Engineer: The target is an SCP2 domain-containing protein from Actinomycetota.

Target sequence: MHTTTAIDATSLVLYQHLARRMNHLEEHFRLLGEADMTVAIVVKAPAYTFTVQLVFEELRCEGLDAVTSDEAKLADFQLVGDLASWNAMFDDIVTNGAASGDFTINSLALRGNRISCEGTDPMGLDKFSRFNQTLQDFLDGAAHIDLTRSNV

Starting nanobody: QVQLVESGGGLVQAGGSLRLSCAASGLTFSIRDVGWFRQAPGKEREFVAAISRDGVTAYADSVKGRFTISRDNSKNTQYLQMNSLKPEDTAVYYCAATLKPGFISPRRVAYWGQGTQVTVSS

This is the structural model for those sequences.
């Protein structure tokens, strides 16, 4: 019996899939331009916080690690939101093939308390403004996860 | 040539303190994220502490509140003050420096020291 697996925003495996996809789609990301950023994604679930740090260089995601909230302070910026906020974005991505409207990372960050863009270095924070489309296209890869796979 | 030279390791009783130093030559600490990792026998090298080029500090949960990282840019040196040491802190401690933010993973480290042994006896 096969079951459909929902997107798990607190799973390192999700982000590993997104990185593999980006790294096989260099021509797509070339249209957005090269990136240079270290990003911490912080997902606050009711009983715990999951944090992953992602390293983007040129047209690739070259690094990915689960980290503590304290370690995440070393990123260029952090994107901090509760699980419901991240789920809203990922649900939109899965349903529509890409985040749209109010559910893009840029929209969720601009409306305040849904997702907060945090950092202590203004040059690091500026990278969110410069590279948010690359980050969004990376996250949109969730629409291409094989949620029914019983083999690889 | 780039060298990171650790000192200050040794044997200490549980509850004691040590101060590790790492002096750099051939590179400038003030423009880099710098920090410390440690490796116990049979385990992976793990993050201990870091201080970013703009002064943000981060610590592993297991050492938070007991260890303090600092640096003296005029001496191109960073320090790890280790208080309330436990036998679980026994490891080789490595000085580390990187050119980019994200000093959390060993693969992001550009430069390593030779390591200094810290042994905490019960």
């Amino acid at each position: 019996m096969h079951t459909t697996t929902a997107i798990d925003a607190t799973s390192l495996v999700l982000y590993q899939h997104l990185a593999r996809r980006m790294n096989h789609l260099e021509e797509h990301f070339r249209l957005l331009g090269e990136a240079d950023m270290t990003v911490a994604i912080v997902v606050k679930a009711p009983a715990y916080t999951f944090t992953v740090q992602l390293v983007f260089e040129e047209l690739r995601c070259e690094g990915l690690d689960a980290v503590t909230s304290d370690e995440a302070k070393l990123a260029d910026f952090q994107l901090v939101g509760d699980l419901a906020s991240w789920n809203a974005m990922f649900d939109d991505i899965v349903t529509n093939g890409a985040a749209s409207g109010d559910f893009t990372i840029n929209s969720l960050a601009l409306r305040g308390n849904r997702i907060s863009c945090e950092g202590t270095d203004p040059m690091g924070l500026d990278k969110f403004s410069r590279f948010n489309q690359t980050l969004q296209d990376f996250l949109d890869g969730a629409a291409h996860i094989d949620l029914t796979r019983s083999n690889v | 040539q780039v060298q990171l030279v650790e000192s200050g390791g040794g044997l200490v009783q549980a509850g004691g303190s040590l101060r590790l130093s790492c002096a750099a030559s051939g590179l400038t600490f003030s423009i880099r994220d710098v920090g410390w990792f440690r490796q116990a026998p049979g385990k992976e090298r793990e993050f201990v502490a870091a201080i970013s080029r703009d002064g943000v500090t981060a610590y592993a949960d297991s050492v938070k509140g007991r260890f303090t990282i600092s640096r003296d840019n005029s001496k191109n040196t960073q320090y790890l003050q280790m208080n309330s040491l436990k036998p679980e802190d026994t490891a080789v401690y490595y000085c580390a420096a990187t050119l980019k933010p994200g000093f959390i993973s060993p693969r992001r480290v550009a430069y390593w020291g030779q390591g200094t042994q810290v042994t905490v006896s019960s």

Analyst: Every structure and binding effect discussed here is computed, and none is measured.

Engineer: Numbering sequentially along each chain, the first round is K100R in the binder's CDR3. Lys100 forms a salt bridge with the target's Glu57. What does arginine do?

Analyst: It is predicted to weaken binding. No reliable pose emerges, so the contacts can't say why keeping the charge isn't enough.

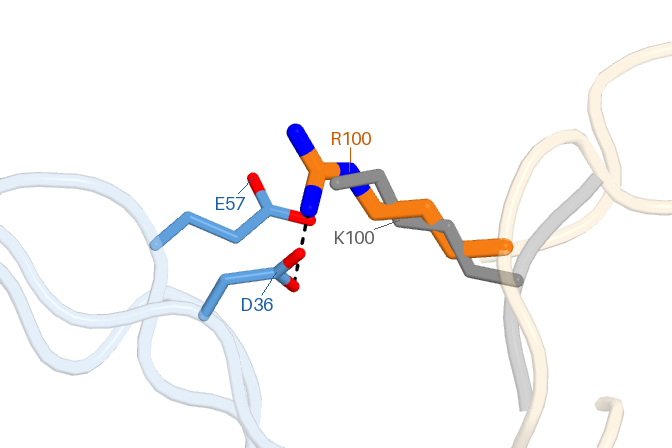
K100R beside target Asp36 and Glu57, with the old side chain gray, the new one orange and the target's residues blue. In every panel, a dashed line is a polar contact in that particular model; some don't hold up in repeat predictions, and the text doesn't count them.

Engineer: Next is V56Y in CDR2, where valine rests against the target's Lys73 and Thr120.

Analyst: That is expected to hurt. The ring may be too bulky, but the variant's placement is too uncertain to tell.

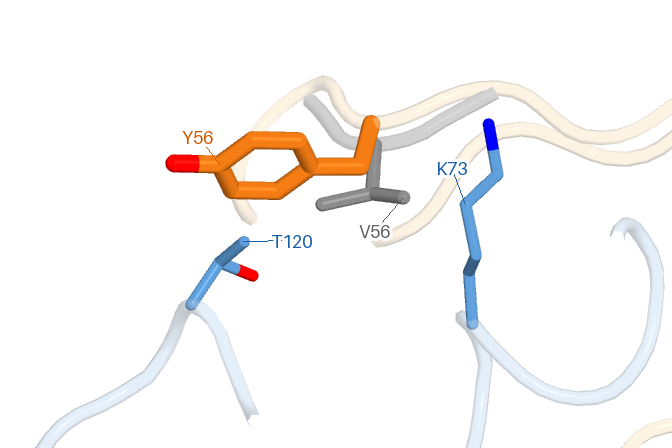
V56Y laid onto the earlier design's pose, near target Lys73 and Thr120.

Engineer: What about K100H, again replacing the lysine paired with target Glu57?

Analyst: Histidine is predicted to impair binding. There is no dependable pose, though a shorter, mostly neutral side chain would plausibly lose the salt bridge.

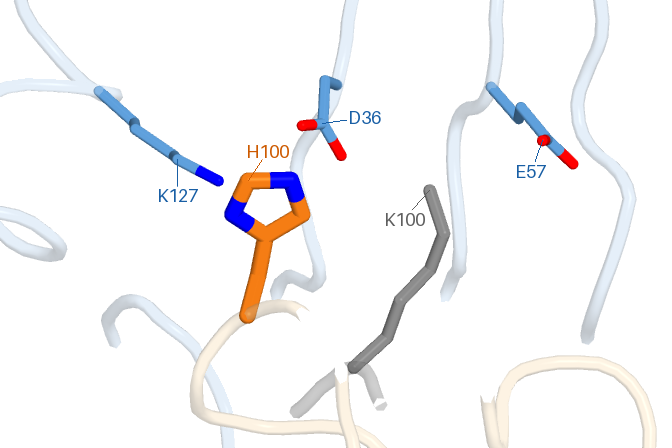
K100H with target Asp36, Glu57 and Lys127.

Engineer: S105F replaces a CDR3 serine that only grazes the target's Asp65.

Analyst: The change is predicted to be harmful. The model can't place this variant with confidence, so the cause stays open.

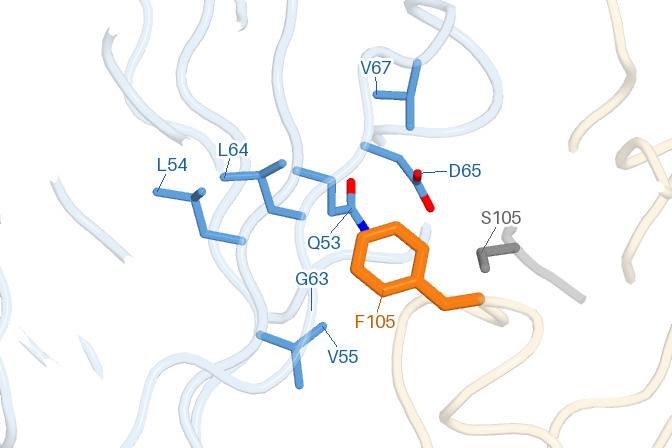
S105F near target Gln53, Val55, Asp65 and Val67.

Engineer: A58S and Y59V come together in CDR2. Ala58 touches target Asp70 and Leu74, and Tyr59 makes a backbone hydrogen bond to Asp70.

Analyst: The pair is expected to hurt. It yields no trustworthy pose, and neither change can be blamed alone. The starting nanobody is still the current lead.

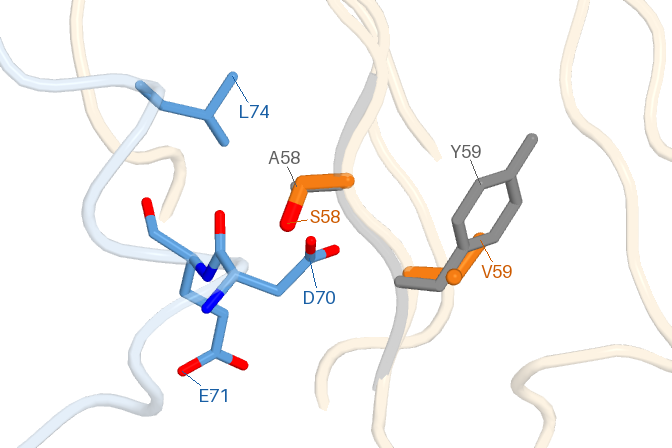
A58S and Y59V laid onto the earlier design's pose, by target Asp70, Glu71 and Leu74.

Engineer: D33I is in CDR1, where aspartate makes only glancing contact with the target's Leu74.

Analyst: It is predicted to strengthen binding greatly, and becomes the current lead. Ile33 nestles against Leu74, binder Val56 now reaches that leucine too, and Ala58 meets target Glu71. Binder Phe103 gains a backbone hydrogen bond to target Gln53, while Ile104 and Arg108 lose some packing. Replacing a charge with a hydrocarbon probably lets the binder bury Leu74 at less cost.

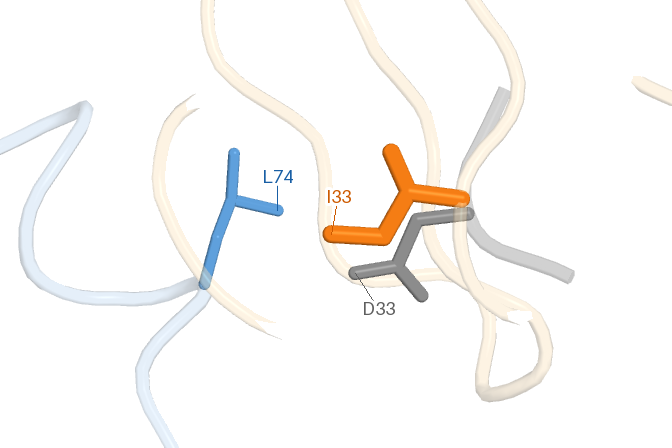
D33I beside target Leu74.

Engineer: On that lead come I33F and P101Q. Ile33 touches target Leu74, while Pro101 in CDR3 lies against target Asp76 and hydrogen-bonds to Thr38 through its backbone.

Analyst: Together they are predicted to weaken binding sharply. Both new residues keep those contacts, but binder Val56 loses target Leu74 and Ala58 loses Glu71. The larger ring may push CDR2 away, although the glutamine could also be responsible.

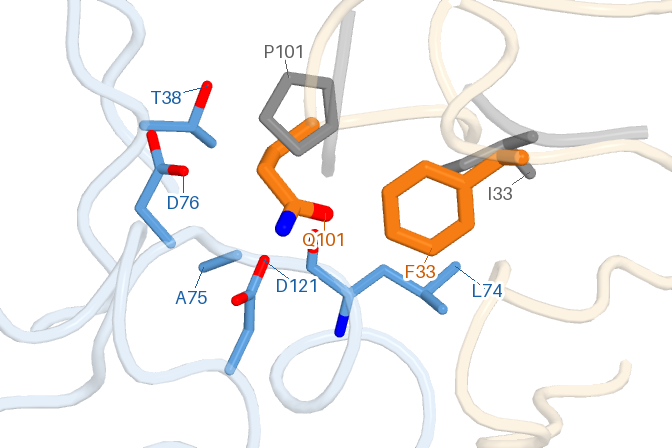
I33F and P101Q with target Thr38, Leu74, Asp76 and Asp121.

Engineer: How about D54H? This CDR2 aspartate sits near a like charge, the target's Asp121.

Analyst: Binding is predicted to stay about the same, so the lead stands. His54 touches Asp121 without the repulsion, but binder Tyr59 loses its hydrogen bond to target Asp70, and Arg108 its salt bridge to Asp65. The effects may cancel.

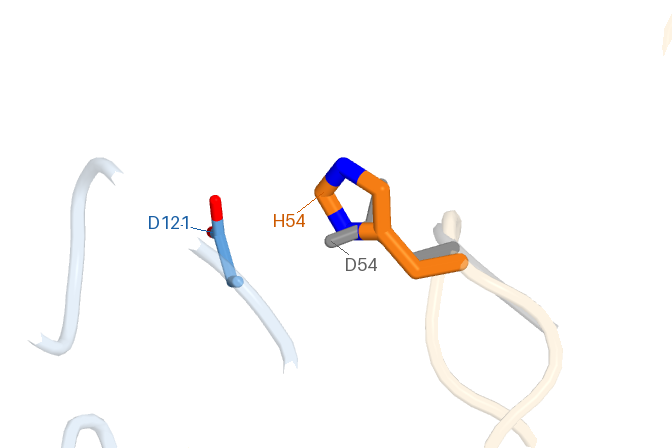
D54H beside target Asp121.

Engineer: G102F and F103T are neighbors in CDR3. Gly102 forms a backbone-to-backbone hydrogen bond with target Leu74. Phe103 bonds to target Gln53 through its backbone and touches Val67 and Glu71.

Analyst: These are expected to hurt badly. Phe102 touches Leu74 without the hydrogen bond, Thr103 only skims the target, and binder Pro101 loses its bond to target Thr38. The loop seems to shift out of register, though the two changes can't be separated.

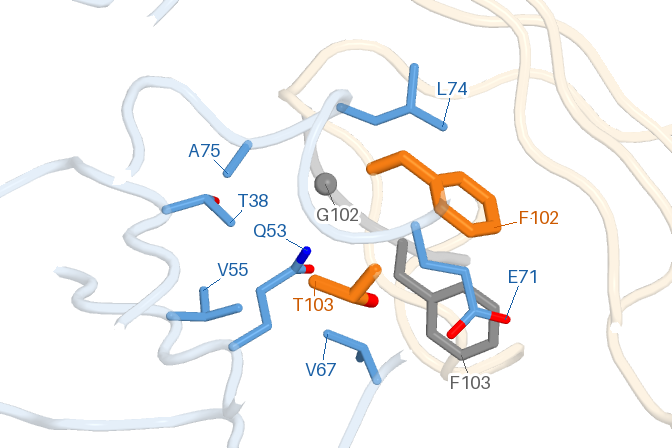
G102F and F103T among target Thr38, Gln53, Val55, Val67, Glu71 and Leu74.

Engineer: And F103V alone, at the residue contacting target Gln53, Val67 and Glu71?

Analyst: Valine is predicted to impair binding. It trades those partners for target Leu74. Binder Val56 and Ala58 lose some packing, and Lys100 loses a salt bridge to target Asp36. Branching next to the backbone may suit this loop poorly.

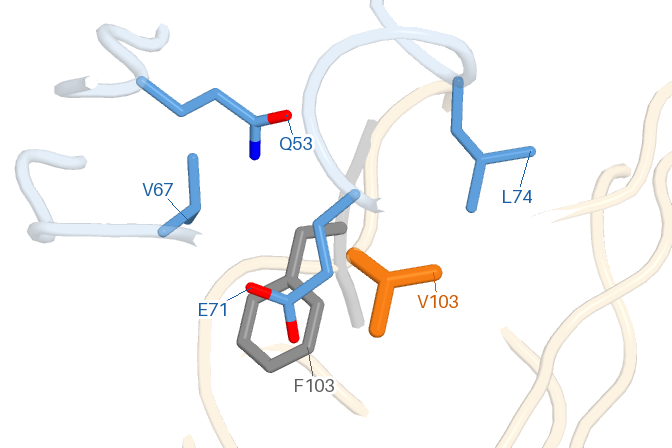
F103V with target Gln53, Val67, Glu71 and Leu74.

Engineer: P101N replaces the proline that touches target Asp76 and has a backbone bond to Thr38.

Analyst: This is predicted to improve binding, and joins D33I in the current lead. Asn101 keeps both contacts and adds hydrogen bonds to target Asp76 and Asp121, though binder Arg108 loses its salt bridge to Asp65. Unlike proline, asparagine can donate hydrogen bonds, which likely suits this acidic spot.

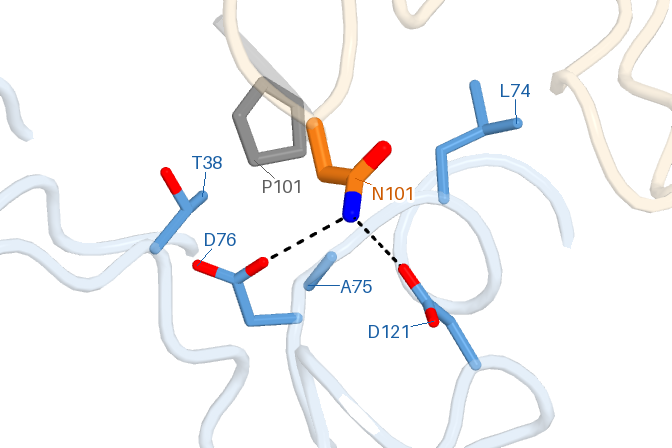
P101N with target Thr38, Asp76 and Asp121.

Engineer: Then comes N101D, at the asparagine now bonded to target Thr38, Asp76 and Asp121.

Analyst: Aspartate is predicted to be harmful. The backbone bond to Thr38 survives, but a negative charge now faces both target aspartates. Repulsion and the lost hydrogen bonds probably outweigh a new salt bridge between binder Arg32 and target Asp121.

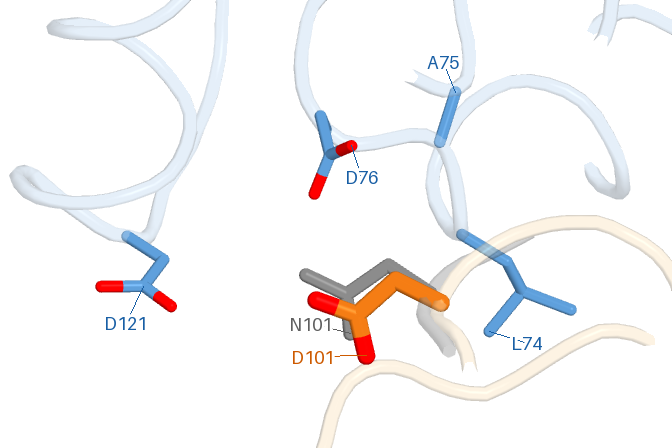
N101D near target Asp76 and Asp121.

Engineer: What does N101S do at that same asparagine, with those same partners?

Analyst: It is expected to hurt. Ser101 still bonds to target Thr38 and Asp76 but not to Asp121, and binder Arg108 loses touch with target Val55. Serine may be too short to serve as well, so asparagine stays.

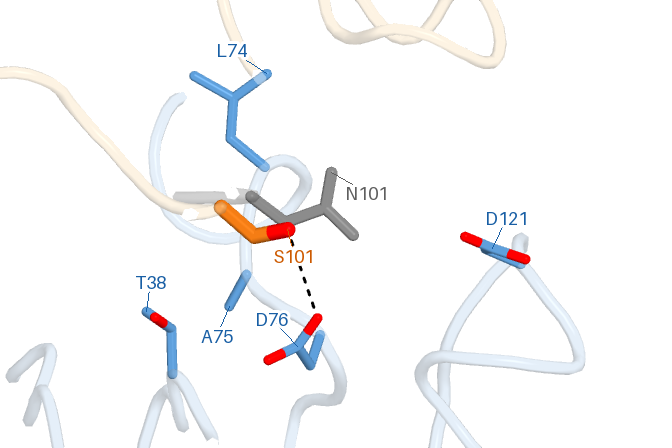
N101S with target Thr38, Asp76 and Asp121.

Engineer: Now F103A with S105K. Phe103 has its backbone bond to target Gln53 and touches Val67 and Glu71, while Ser105 has no consistent partner.

Analyst: The pair is predicted to strengthen binding, and both enter the current lead. Ala103 keeps the phenylalanine's contacts, so the ring appears dispensable. Lys105 lies against target Asp65, and its positive charge may suit that acidic surface. Neither change can take the credit alone.

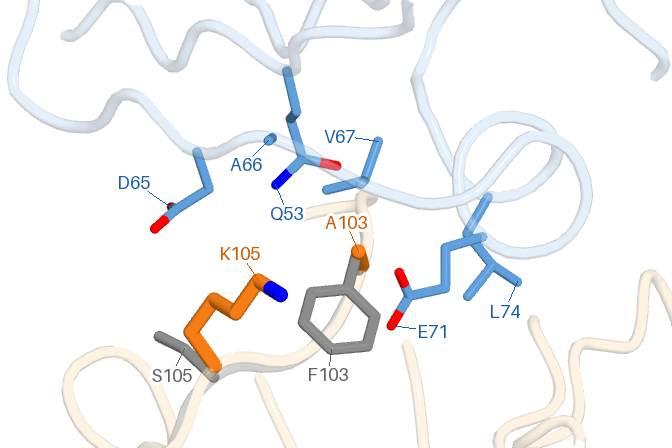
F103A and S105K with target Gln53, Asp65, Val67 and Glu71.

Engineer: D54N alters the binder aspartate that touches the like-charged target Asp121.

Analyst: It is predicted to be harmless, with no clear gain, and isn't kept. Asn54 still touches Asp121 and hydrogen-bonds to the backbone of target Thr120. Binder Lys105 gains a salt bridge to target Glu71 as Ala58 loses contact with it. As with histidine, removing this charge seems to matter little.

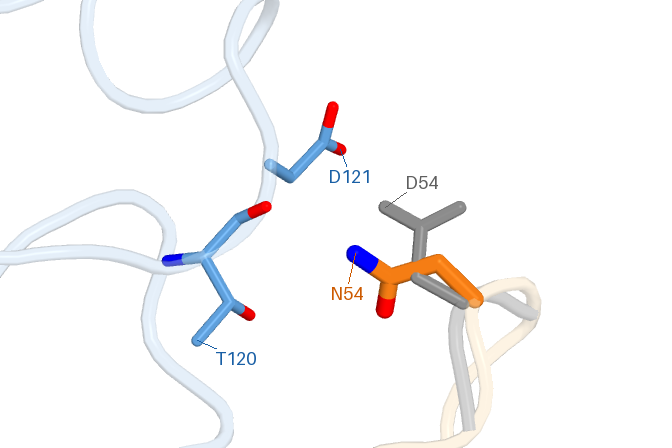
D54N beside target Thr120 and Asp121.

Engineer: K100R returns on the current lead, where Lys100 has salt bridges to target Asp36 and Glu57 and touches Val55.

Analyst: This time binding is expected to be essentially unchanged, and lysine stays. Arg100 keeps all those contacts, while binder Ala58 loses target Leu74. The same change was predicted to hurt the starting nanobody, so perhaps the revised interface tolerates it better.

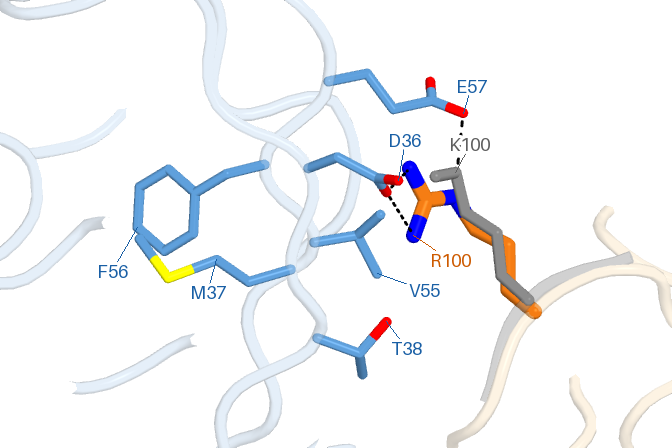
K100R with target Asp36, Val55 and Glu57.

Engineer: G102L replaces the glycine whose backbone bonds to that of target Leu74.

Analyst: Leucine is predicted to impair binding severely. The bond disappears and Leu102 touches target Val55 instead. Binder Ala103 loses target Gln53 and Glu71, and Ala58 also loses Glu71, though framework Phe47 picks it up. The loop probably needs glycine's small size or backbone freedom here.

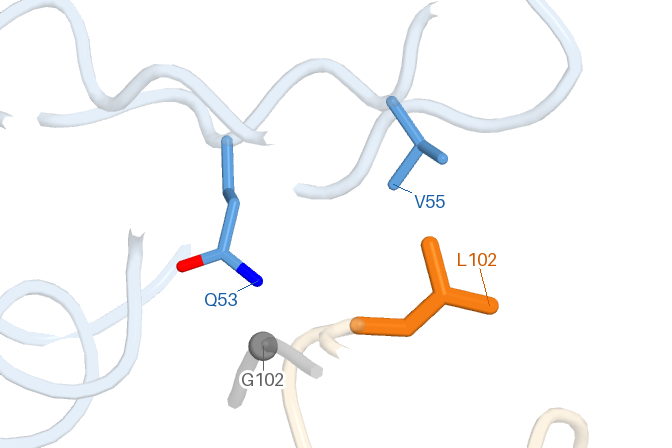
G102L near target Gln53 and Val55, with the old binder laid onto the new pose.

Engineer: What about D54T with G102A? Asp54 sits against target Asp121, and Gly102 has that backbone bond to target Leu74.

Analyst: The combination is predicted to weaken binding. Thr54 still touches Asp121, but Ala102 loses the bond and hardly meets the target. Binder Lys105 gains bonds to target Ala66 and Glu71, while Val56, Ala58 and Lys100 each lose contact with a partner. The other variants at these positions make G102A the likelier cause, though it isn't isolated.

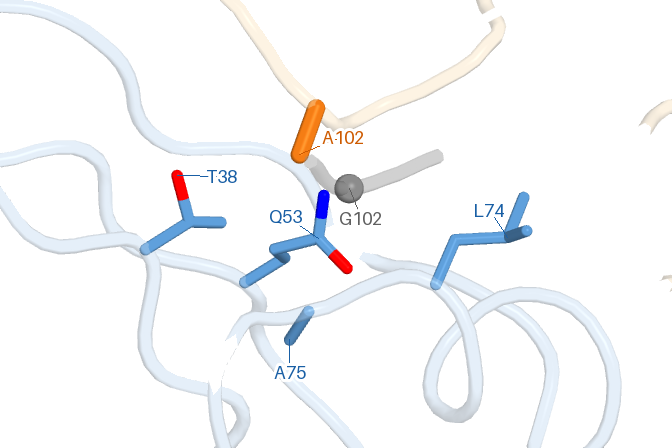
G102A near target Thr38, Gln53, Leu74 and Ala75.

Engineer: Which design comes out best overall?

Analyst: The one carrying D33I, P101N, F103A and S105K. It is predicted to bind far better than the starting nanobody, with a confidently modelled interface.

Final sequence: QVQLVESGGGLVQAGGSLRLSCAASGLTFSIRIVGWFRQAPGKEREFVAAISRDGVTAYADSVKGRFTISRDNSKNTQYLQMNSLKPEDTAVYYCAATLKNGAIKPRRVAYWGQGTQVTVSS

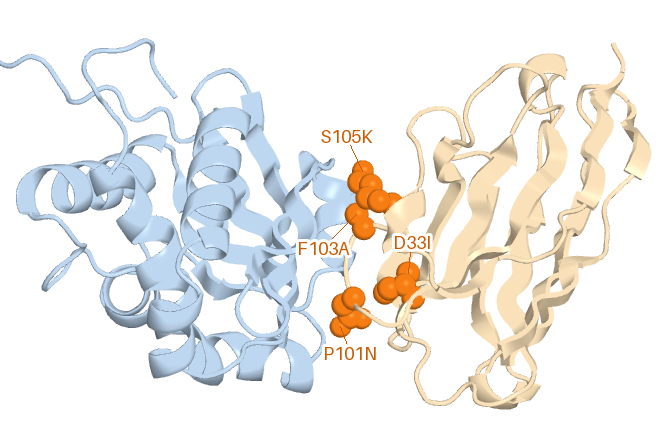
The whole final complex, with the target pale blue, the binder pale orange and the side chains that differ from the start as orange spheres.

Engineer: So what does this target want from a binder?

Analyst: The predictions favor a compact hydrophobic surround for the target's helical Leu74, supplied by binder Ile33, Val56 and Ala58. Beside it, binder Tyr59 and framework Lys64 hold target Asp70.

In CDR3, they favor backbone hydrogen bonds from positions 101, 102 and 103 to target Thr38, Leu74 and Gln53. Position 101 does best with asparagine, a neutral donor for target Asp76, although its bond to Asp121 doesn't persist in the final model. Position 102 wants glycine, and alanine suffices at 103, at least alongside Lys105. Positive side chains complement the target's acidic strands, with binder Lys100 facing Asp36 and Glu57, and Lys105, Arg107 and Arg108 facing Asp65.

The predictions argue against aspartate at binder position 33 or 101, any replacement tried for Gly102, and valine at 103. Aromatic rings introduced at 33, 56 and 105 also fare poorly, though that evidence is less secure. Removing the negative charge at 54 brings no predicted gain.